# Residue replacements in a nanobody against a Tudor domain-containing protein

The target is a Tudor domain-containing protein from the sea slug *Plakobranchus ocellatus*, and the chain used here may be only one domain of it. Tudor domains are best known for recognizing methylated lysine or arginine on partner proteins.

Target sequence: MDSLHSLKLSEKAPELGDLQPGQMLAVACEDAWYPALVETPSAGGQNVTVSFAQLGKGLGAFRWPDGKDVHPVSRRSILDADLEIEPRAGGRLWVVKNAKNIQEKFKNM

The site discussed below combines strand residues (Gly22, Met24, Leu37, Val38, Glu39, Ser51, Ile85, Pro87, Arg92 and Trp94) with loop residues (Gln20, Pro21, Trp64, Asp66, Lys68, Gly90 and Gly91). It offers two tryptophans and several greasy side chains, with charged Asp66, Lys68 and Arg92 among them.

The binder is a nanobody, a single antibody domain that usually binds through three loops, CDR1 to CDR3. Residues are numbered sequentially along each chain, not by an antibody scheme.

Starting binder sequence: QVQLVESGGGSVQPGGSLRLSCVVSGYTSNIYGMGWFRQVPGKGLEWVSGINGVSNKPYYADSVKGRFTISQDNAKNTVYLQMNSLKPEDTAMYYCAASRRFQFDPDSMDYWGKGTQVTVSS

This is the structural model for those sequences.
């Protein structure tokens, strides 16, 4: 289903600086937070264009969809801009190593 | 479009070192993932190492962690694999591969090199 319909917004934009293509973010939506990849350079604007991951089984597990799921997201929805990820199953699946910390941030939004 | 050319393979004794190079040419602005894979005749491809082309963060299969180092030199459009403490089980054809996505799944890599042979024998 479309996981991008409703971003969850913090009251203030975090101080994230410039965001570069290929950088991994955690993005808050109303239902859950999602790993996302920065698609275009972003130099302090209000939005960042990202491609969303699909959630896997368990906290922090994810995979990439067959087709890119590209959307602008508000910087106010970014929980983390330096996701630590590790590949599993020979690179077919991924795990966010700091998922518990991100989950705590998400709960406190 | 995108071409990948590996070099640096050869024969060494166990415990030896080799450095593989992968020169990337063509239209590379949308390449986010680069990786090394290896194959022993009659077996499937095994992912060895990969690198995020933007963040420079390296990734390794468990079998090579601590012995192999992946790096890149953007000025030369080159990705390297430094292989230290080589073992006979590292003997394989080594392939460089690139993806327009950040992934290391061999079934989903977009571009492949022709390979370079690494042989480790006493």
């Amino acid at each position: 289903m479309d996981s991008l319909h409703s971003l969850k917004l913090s009251e203030k934009a975090p101080e994230l600086g410039d965001l570069q293509p290929g950088q991994m973010l955690a993005v808050a939506c109303e239902d859950a937070w999602y790993p996302a990849l920065v698609e275009t350079p972003s130099a302090g604007g209000q939005n960042v264009t990202v491609s969303f991951a699909q959630l896997g089984k368990g906290l922090g597990a994810f995979r990439w969809p067959d087709g890119k799921d590209v959307h602008p997201v508000s910087r106010r929805s970014i929980l983390d801009a330096d996701l630590e990820i590790e590949p599993r199953a020979g690179g077919r699946l991924w795990v966010v190593k700091n998922a518990k910390n991100i989950q705590e941030k998400f709960k406190n939004m | 479009q995108v071409q990948l050319v590996e070099s640096g393979g050869g024969s060494v004794q166990p415990g030896g070192s080799l450095r593989l190079s992968c020169v990337v040419s063509g239209y590379t602005s949308n390449i986010y993932g680069m990786g090394w894979f290896r194959q022993v005749p009659g077996k499937g491809l095994e992912w060895v190492s990969g690198i995020n082309g933007v963040s420079n963060k390296p990734y390794y299969a468990d079998s090579v962690k601590g012995r192999f180092t992946i790096s890149q030199d953007n000025a030369k459009n080159t990705v390297y694999l430094q292989m230290n403490s080589l073992k006979p089980e590292d003997t394989a054809m080594y392939y460089c591969a690139a993806s327009r996505r950040f992934q290391f799944d061999p079934d989903s890599m977009d571009y492949w090199g022709k390979g370079t042979q690494v042989t480790v024998s006493s």

The structures and effects described here are plausible model predictions that no experiment has checked. Each trial was compared with the parent sequence, meaning the best design up to that point. The model could not place the first parent reliably on the target, so the early trials come without dependable contacts.

## Trial 1: leucine in place of Tyr59

Tyr59 sits in the binder's CDR2. Its contacts in the parent sequence were not reliably known. The replacement kept a greasy side chain but removed the aromatic ring and its hydroxyl.

The leucine variant showed reduced predicted binding to the target, so Tyr59 stayed. The new complex had no dependable placement either. Loss of the ring may have mattered, but no contacts were available to test that idea.

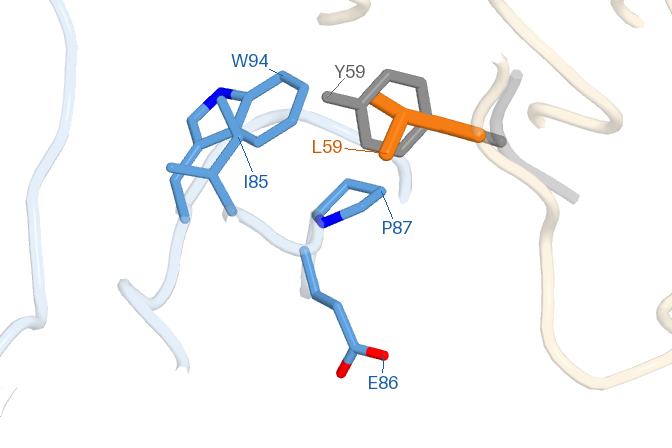
Close-up of leucine in place of the binder's Tyr59, with the old side chain in gray, the new one in orange and the target's Ile85, Glu86, Pro87 and Trp94 in blue. Dashes in these pictures mark polar contacts in a single prediction; only those that persist from model to model count as bonds in the text.

## Trial 2: leucine in place of Tyr32, leucine in place of Asn52, tryptophan in place of Arg101

This trial touched all three loops: Tyr32 in CDR1, Asn52 in CDR2 and Arg101 in CDR3. Two polar side chains became greasy, and a positive charge gave way to a large aromatic. None of the old residues had a trustworthy contact to report.

With all three swapped in, the binder ended up a weaker one by prediction, and the parent sequence was kept. The variant's placement was also uncertain. The three replacements came together, so the loss cannot be pinned on any one of them.

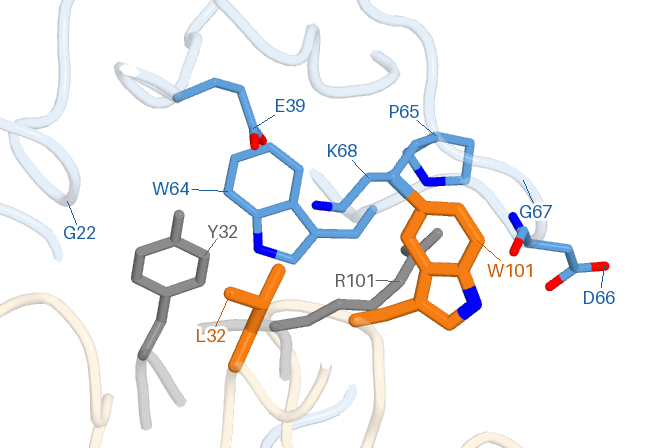
Close-up of leucine in place of the binder's Tyr32 and tryptophan in place of its Arg101, near the target's Gly22, Glu39, Trp64, Asp66 and Lys68.

## Trial 3: tyrosine in place of Arg100

Arg100 lies near the start of the binder's CDR3. The replacement exchanged a long, positively charged side chain for a neutral aromatic one. What Arg100 touched in the parent sequence was unclear.

The interface with tyrosine was likely worse than that of the parent sequence, and Arg100 was retained. With neither complex placed dependably, the result has no structural explanation.

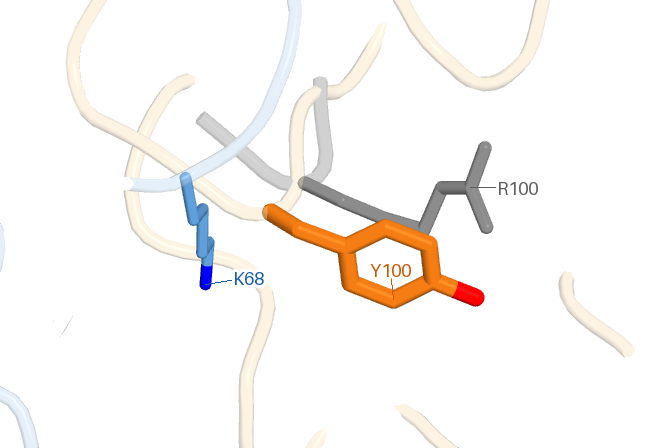
Close-up of tyrosine in place of the binder's Arg100, with the target's Lys68.

## Trial 4: serine in place of Tyr32, proline in place of Tyr59, methionine in place of Arg101

Here two binder tyrosines, one in CDR1 and one in CDR2, were lost together, along with the positive charge of Arg101 in CDR3. Serine is small and polar, proline stiffens the chain, and methionine is flexible and greasy. The old contacts were again unresolved.

The combination was annotated as probably a worse binder, and none of it was carried forward. The model offered no firm placement for the new side chains. Leucine had already fared worse at position 59, but this trial does not isolate proline's share of the loss.

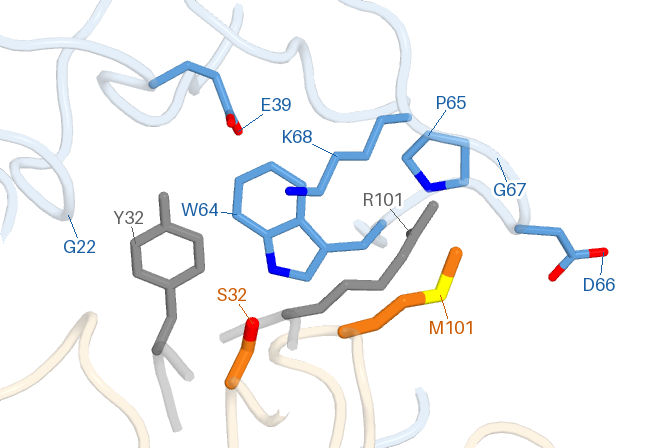
Close-up of serine in place of the binder's Tyr32 and methionine in place of its Arg101, near the target's Gly22, Glu39, Trp64, Asp66 and Lys68.

## Trial 5: isoleucine in place of Tyr32

This trial changed Tyr32 in CDR1 alone, replacing an aromatic, hydroxyl-bearing side chain with a compact greasy one. Its partners on the target were not yet known with any confidence.

When isoleucine was modeled, the predicted complex with the target was essentially unaffected. It brought no gain, so Tyr32 stayed in the parent sequence. Still without a reliable placement, the result suggested only that this position might tolerate change.

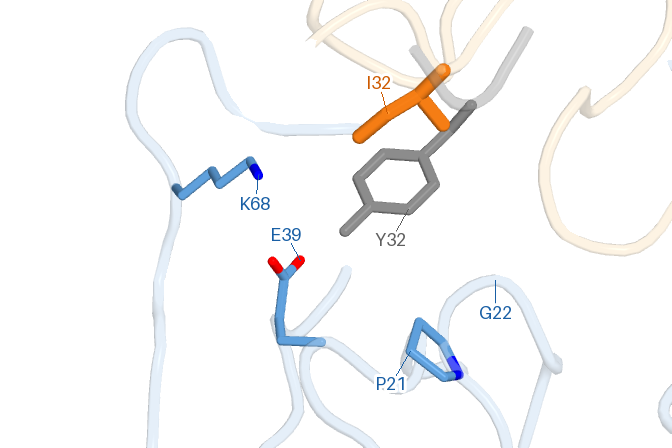
Close-up of isoleucine in place of the binder's Tyr32, with the target's Pro21, Gly22, Glu39 and Lys68.

## Trial 6: asparagine in place of Tyr59, valine in place of Phe102, tyrosine in place of Asp105

One replacement fell in CDR2 and two in CDR3. Together they removed two aromatic rings and a negative charge, and put a new ring at position 105. No contact of the old residues could be stated with confidence.

The triple variant showed reduced predicted binding to the target, and all three parent residues were kept. Its own placement was no clearer. Three differing chemical changes were mixed here, so blame cannot be divided among them.

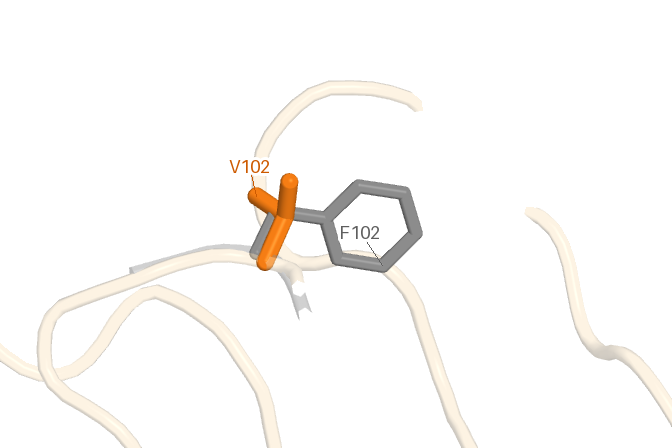
Close-up of valine in place of the binder's Phe102, with the old binder laid onto the new pose and no target residue close enough to be drawn.

## Trial 7: methionine in place of Tyr59

Tyr59 in CDR2 was tested alone again, this time with a long, flexible, greasy side chain. Its contacts in the parent sequence remained unresolved.

With methionine swapped in, the binder was predicted to be weaker, so Tyr59 was kept. There were still no firm contacts to compare. Leucine and methionine both lack an aromatic ring, and both fared worse alone, which hints that greasiness by itself was not enough here.

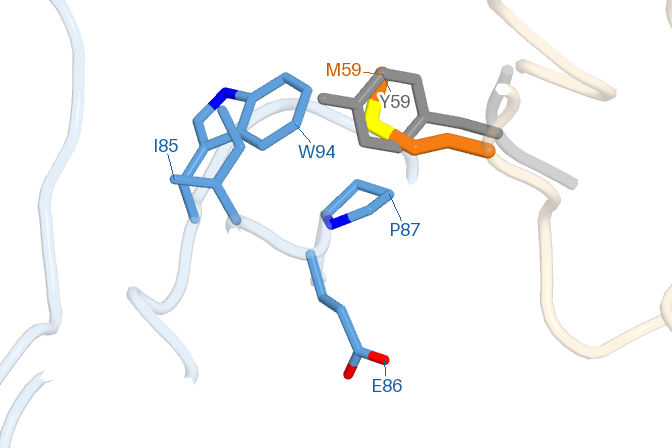
Close-up of methionine in place of the binder's Tyr59, with the target's Ile85, Glu86, Pro87 and Trp94.

## Trial 8: leucine in place of Phe102

Phe102 sits in the binder's CDR3. The replacement exchanged a flat aromatic ring for a smaller, branched greasy side chain. The parent's contacts at this position were not dependable.

The interface with leucine was likely better than that of the parent sequence, and Leu102 was carried forward. The model now placed the binder with confidence. Leu102 lay against the target's Trp94, while its backbone hydrogen-bonded to the target's Trp64 and Trp94. The smaller side chain may have suited this greasy spot better than phenylalanine.

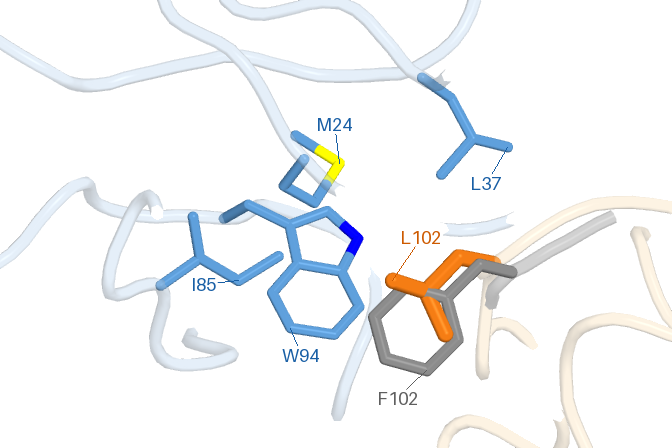
Close-up of leucine in place of the binder's Phe102, with the target's Met24, Leu37, Ile85 and Trp94.

## Trial 9: lysine in place of Ser108

Ser108 lies toward the end of CDR3 and made no lasting contact with the target in the parent sequence. The replacement put a long, positively charged side chain where a small polar one had been.

The lysine variant was annotated as probably a much better binder, and Lys108 joined the parent sequence. It formed a salt bridge with the target's Asp66, and this pairing of opposite charges is the likeliest reason for the gain.

Other contacts shifted too. The binder's Arg101 now rested on the target's Lys68, though with like charges close together, and Phe104 reached the target's Pro87. In exchange, Tyr32 lost a hydrogen bond to the backbone of the target's Glu39, Val54 left Gly22 and Gln103 left Trp64.

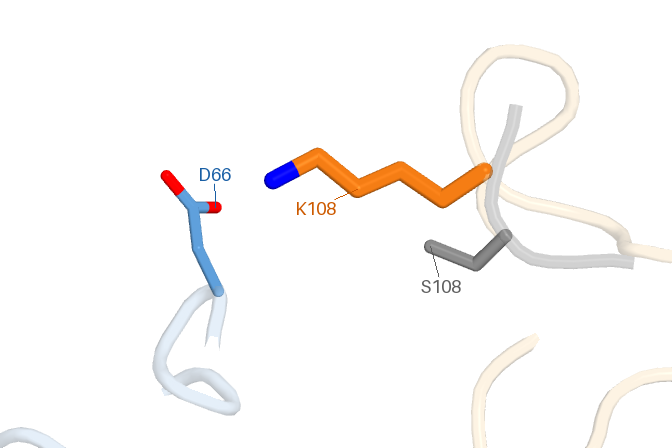
Close-up of lysine in place of the binder's Ser108, with the target's Asp66.

## Trial 10: threonine in place of Tyr32

In the parent sequence, Tyr32 in CDR1 lay against the target's Pro21, Gly22 and Leu37. Threonine is much smaller and has no ring to cover those residues.

When threonine was modeled, the predicted complex with the target was about as stable as before, and Tyr32 was retained. Threonine made only slight contact with the target's Leu37, while the binder's Val54 regained contact with Gly22. That gain may have offset part of the loss, and the tyrosine's contacts seemed to count for little overall.

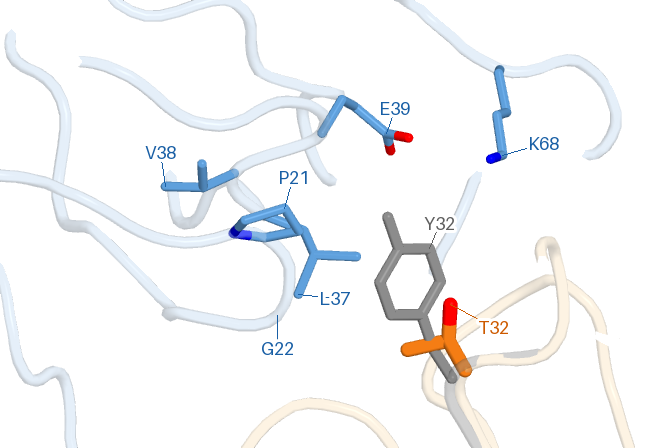
Close-up of threonine in place of the binder's Tyr32, with the target's Pro21, Gly22, Leu37, Val38, Glu39 and Lys68.

## Trial 11: threonine in place of Val54, histidine in place of Arg100, leucine in place of Arg101

Val54 in CDR2 lay against the target's Pro21. In CDR3, Arg100 had only marginal contact with the target's Lys68. Arg101 rested on Trp64 and Lys68 and hydrogen-bonded to the backbone of Pro65 and Asp66, but its positive charge sat close to that of Lys68.

The triple variant showed improved predicted binding to the target, and all three replacements were carried forward. Thr54 hydrogen-bonded to the backbone of the target's Pro21, and the backbone of His100 did the same with Lys68. Leu101 kept the contacts with Trp64 and Lys68 without the like charge, which may have helped, though no single replacement can be credited.

Elsewhere, the binder's Gln103 regained Trp64, while Leu102 lost Leu37 and Phe104 lost Pro87.

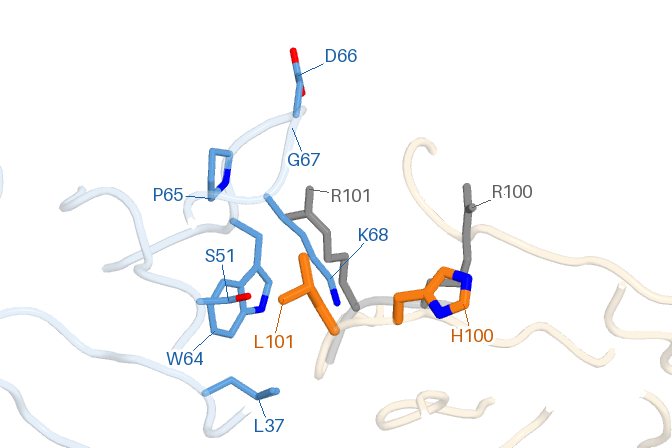
Close-up of histidine in place of the binder's Arg100 and leucine in place of its Arg101, with the target's Leu37, Ser51, Trp64, Asp66 and Lys68.

## Trial 12: tryptophan in place of Asp105

Asp105 in CDR3 made a salt bridge with the target's Arg92 and lay against it, and also shared a backbone-to-backbone hydrogen bond with Gly91. Tryptophan is large, aromatic and uncharged.

With tryptophan swapped in, the binder was predicted to end up far weaker, so Asp105 stayed. Trp105 still lay against Arg92, but the salt bridge and the bond to Gly91 were gone. The lost charge pairing probably mattered most. Nearby, the binder's Trp47 left Gly91, Leu102 left Met24 and Pro106 left Arg92.

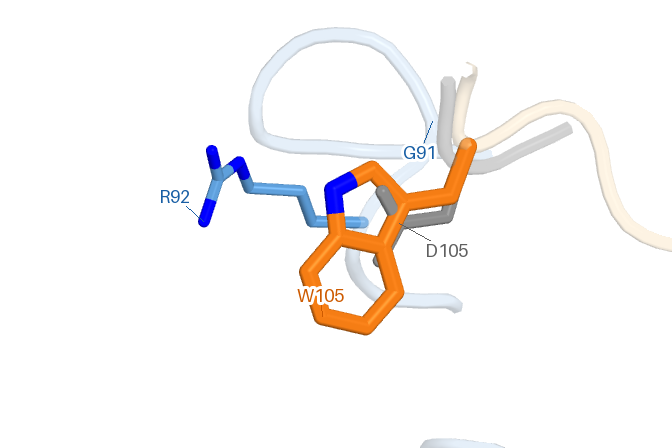
Close-up of tryptophan in place of the binder's Asp105, with the target's Gly91 and Arg92.

## Trial 13: methionine in place of Tyr32

By this stage Tyr32 in CDR1 touched the target's Pro21, Gly22 and Leu37, and its side chain hydrogen-bonded to the backbone of Glu39. Methionine could offer greasy contact but not that hydrogen bond.

The interface with methionine was likely equal to that of the parent sequence, and Tyr32 was kept. Met32 held on to Pro21 and Leu37 but lost Gly22 and the bond to Glu39. As with isoleucine and threonine, the change cost little, so this edge of the interface appears forgiving.

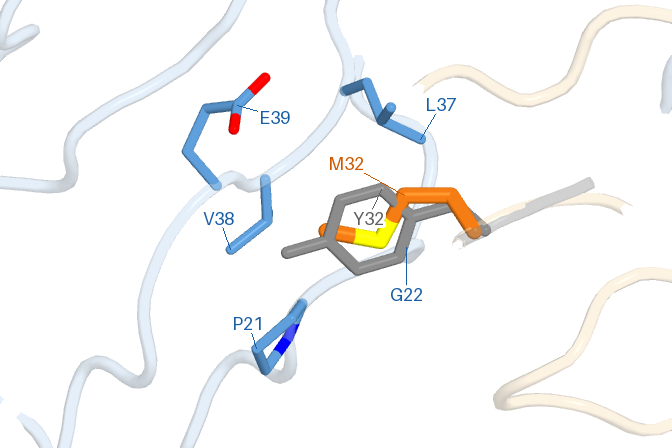
Close-up of methionine in place of the binder's Tyr32, with the target's Pro21, Gly22, Leu37, Val38 and Glu39.

## Trial 14: isoleucine in place of Thr54, glutamate in place of Gln103, tyrosine in place of Asp107

Thr54 in CDR2 hydrogen-bonded to the backbone of the target's Pro21. In CDR3, Gln103 lay against Trp64, and Asp107 made a salt bridge with Arg92.

The combination was annotated as probably a much worse binder, and none of it was kept. Ile54 touched Pro21 and Gly22, and Glu103 still lay against Trp64, but Tyr107 found no lasting partner. The binder's Asp105 also lost its salt bridge with Arg92. Loss of both charge pairings could account for much of the drop, although the three replacements were not separated.

Phe104 gained Pro87, while Leu102 lost Met24 and Pro106 lost Arg92.

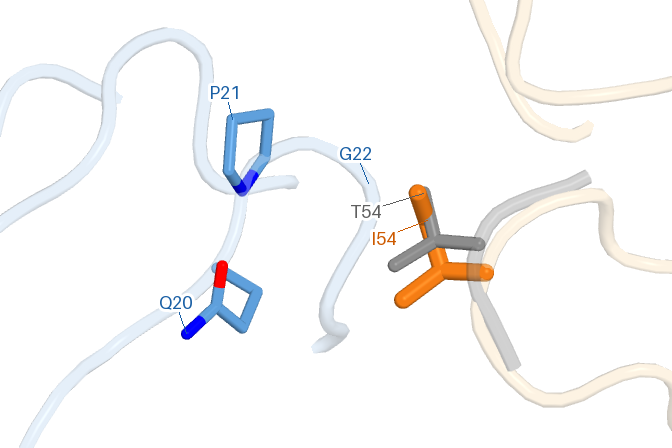
Close-up of isoleucine in place of the binder's Thr54, with the target's Gln20, Pro21 and Gly22.

## Trial 15: phenylalanine in place of Gln103

Gln103 in CDR3 lay against the target's Trp64. Phenylalanine offered an aromatic ring for that same tryptophan, at the price of glutamine's polar end.

When phenylalanine was modeled, the complex with the target was predicted to be strongly destabilized, and Gln103 stayed. Phe103 still lay against Trp64, and the binder's Leu101 gained Leu37, but the backbone hydrogen bond from His100 to Lys68 disappeared. These contacts do not fully explain so large a drop.

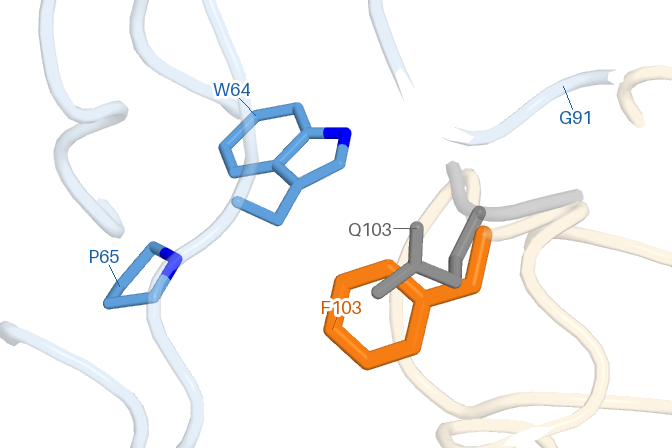
Close-up of phenylalanine in place of the binder's Gln103, with the target's Trp64, Pro65 and Gly91.

## Trial 16: phenylalanine in place of Leu102

Leu102 in CDR3 lay against the target's Met24 and Trp94, and its backbone hydrogen-bonded to Trp64 and Trp94. This replacement restored the residue found in the starting binder, now within a changed loop.

The phenylalanine variant showed greatly reduced predicted binding to the target, so Leu102 was retained. Both backbone bonds survived and Phe102 touched Ile85 and Trp94, but contact with Met24 was lost. The bulkier ring probably fitted this spot less well, in line with the earlier exchange in the opposite direction.

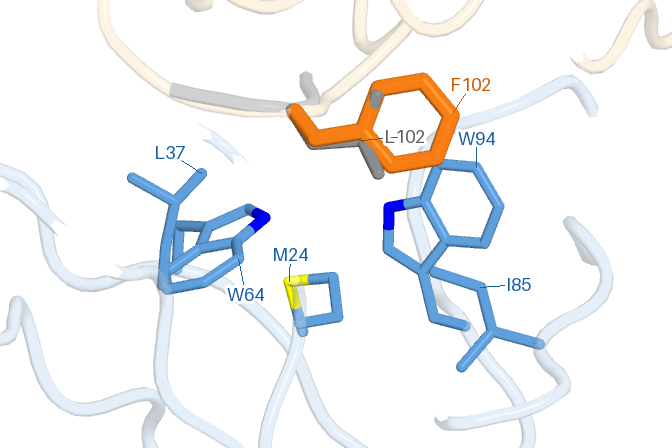
Close-up of phenylalanine in place of the binder's Leu102, with the target's Met24, Leu37, Trp64, Ile85 and Trp94.

## Trial 17: lysine in place of Leu101, glutamine in place of Leu102, arginine in place of Asp105

All three replacements fell in CDR3. Leu101 lay against the target's Trp64 and Lys68. Leu102 covered Met24 and Trp94 while its backbone bonded to Trp64 and Trp94. Asp105 paired with Arg92 and shared a backbone bond with Gly91.

With all three swapped in, the binder was predicted to be far weaker, and the parent sequence stood. The model no longer found a dependable placement, so no new contacts can be described. Two greasy residues were lost and positive charges were placed near Lys68 and Arg92, which plausibly hurt, but the shares cannot be separated.

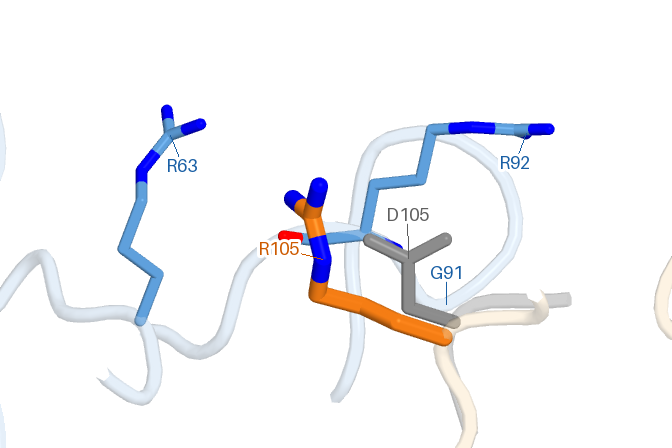
Close-up of arginine in place of the binder's Asp105, with the variant laid onto the earlier design's pose and the target's Arg63, Gly91 and Arg92 drawn.

## The final design and what this target wants

The best design overall was the parent sequence left by trial 11. It carried Thr54, His100, Leu101, Leu102 and Lys108, and was predicted to bind far better than the starting binder.

Final binder sequence: QVQLVESGGGSVQPGGSLRLSCVVSGYTSNIYGMGWFRQVPGKGLEWVSGINGTSNKPYYADSVKGRFTISQDNAKNTVYLQMNSLKPEDTAMYYCAASHLLQFDPDKMDYWGKGTQVTVSS

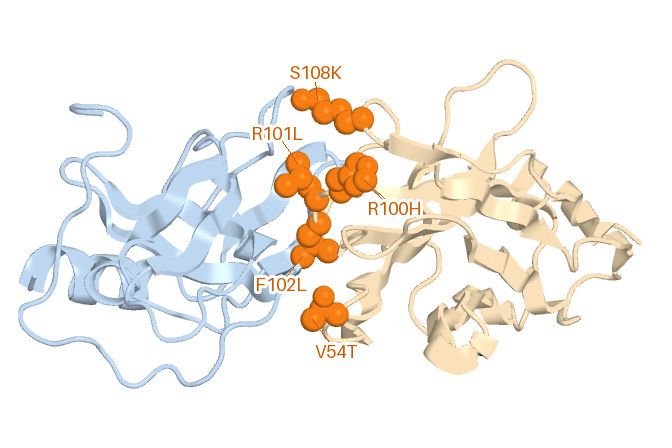
The whole final complex, with the target in pale blue, the binder in pale orange and the side chains that differ from the start as orange spheres.

The predictions favor a binder whose CDR3 does most of the work. Position 102 wants a mid-sized greasy side chain, set against the target's Met24 and Trp94. Leucine was favored over phenylalanine in both directions tested, while valine and glutamine appeared only in losing combinations.

Charge placement comes next. A lysine at 108 suits the target's Asp66, and acidic residues at 105 and 107 suit Arg92. Tryptophan at 105 was costly alone, and combinations that removed either acid also fared worse. At 101, leucine can cover Trp64 and Lys68 without crowding Lys68 with another positive charge, though its benefit was never isolated.

Two positions call for restraint. Gln103 is best left alone, since phenylalanine there was predicted to be very harmful even though it kept the contact with Trp64. Tyr59, which lay against Pro87 and Trp94 in the final model, also seems worth keeping: leucine and methionine each did worse alone.

Tyr32 offers more freedom, because isoleucine, threonine and methionine were all roughly neutral. Thr54 and His100 belong to a favorable combination, but their separate worth is unknown. Above all, the predictions advise against giving up the acids that face Arg92, or adding bulk at 102 or 103 merely to gain an aromatic ring.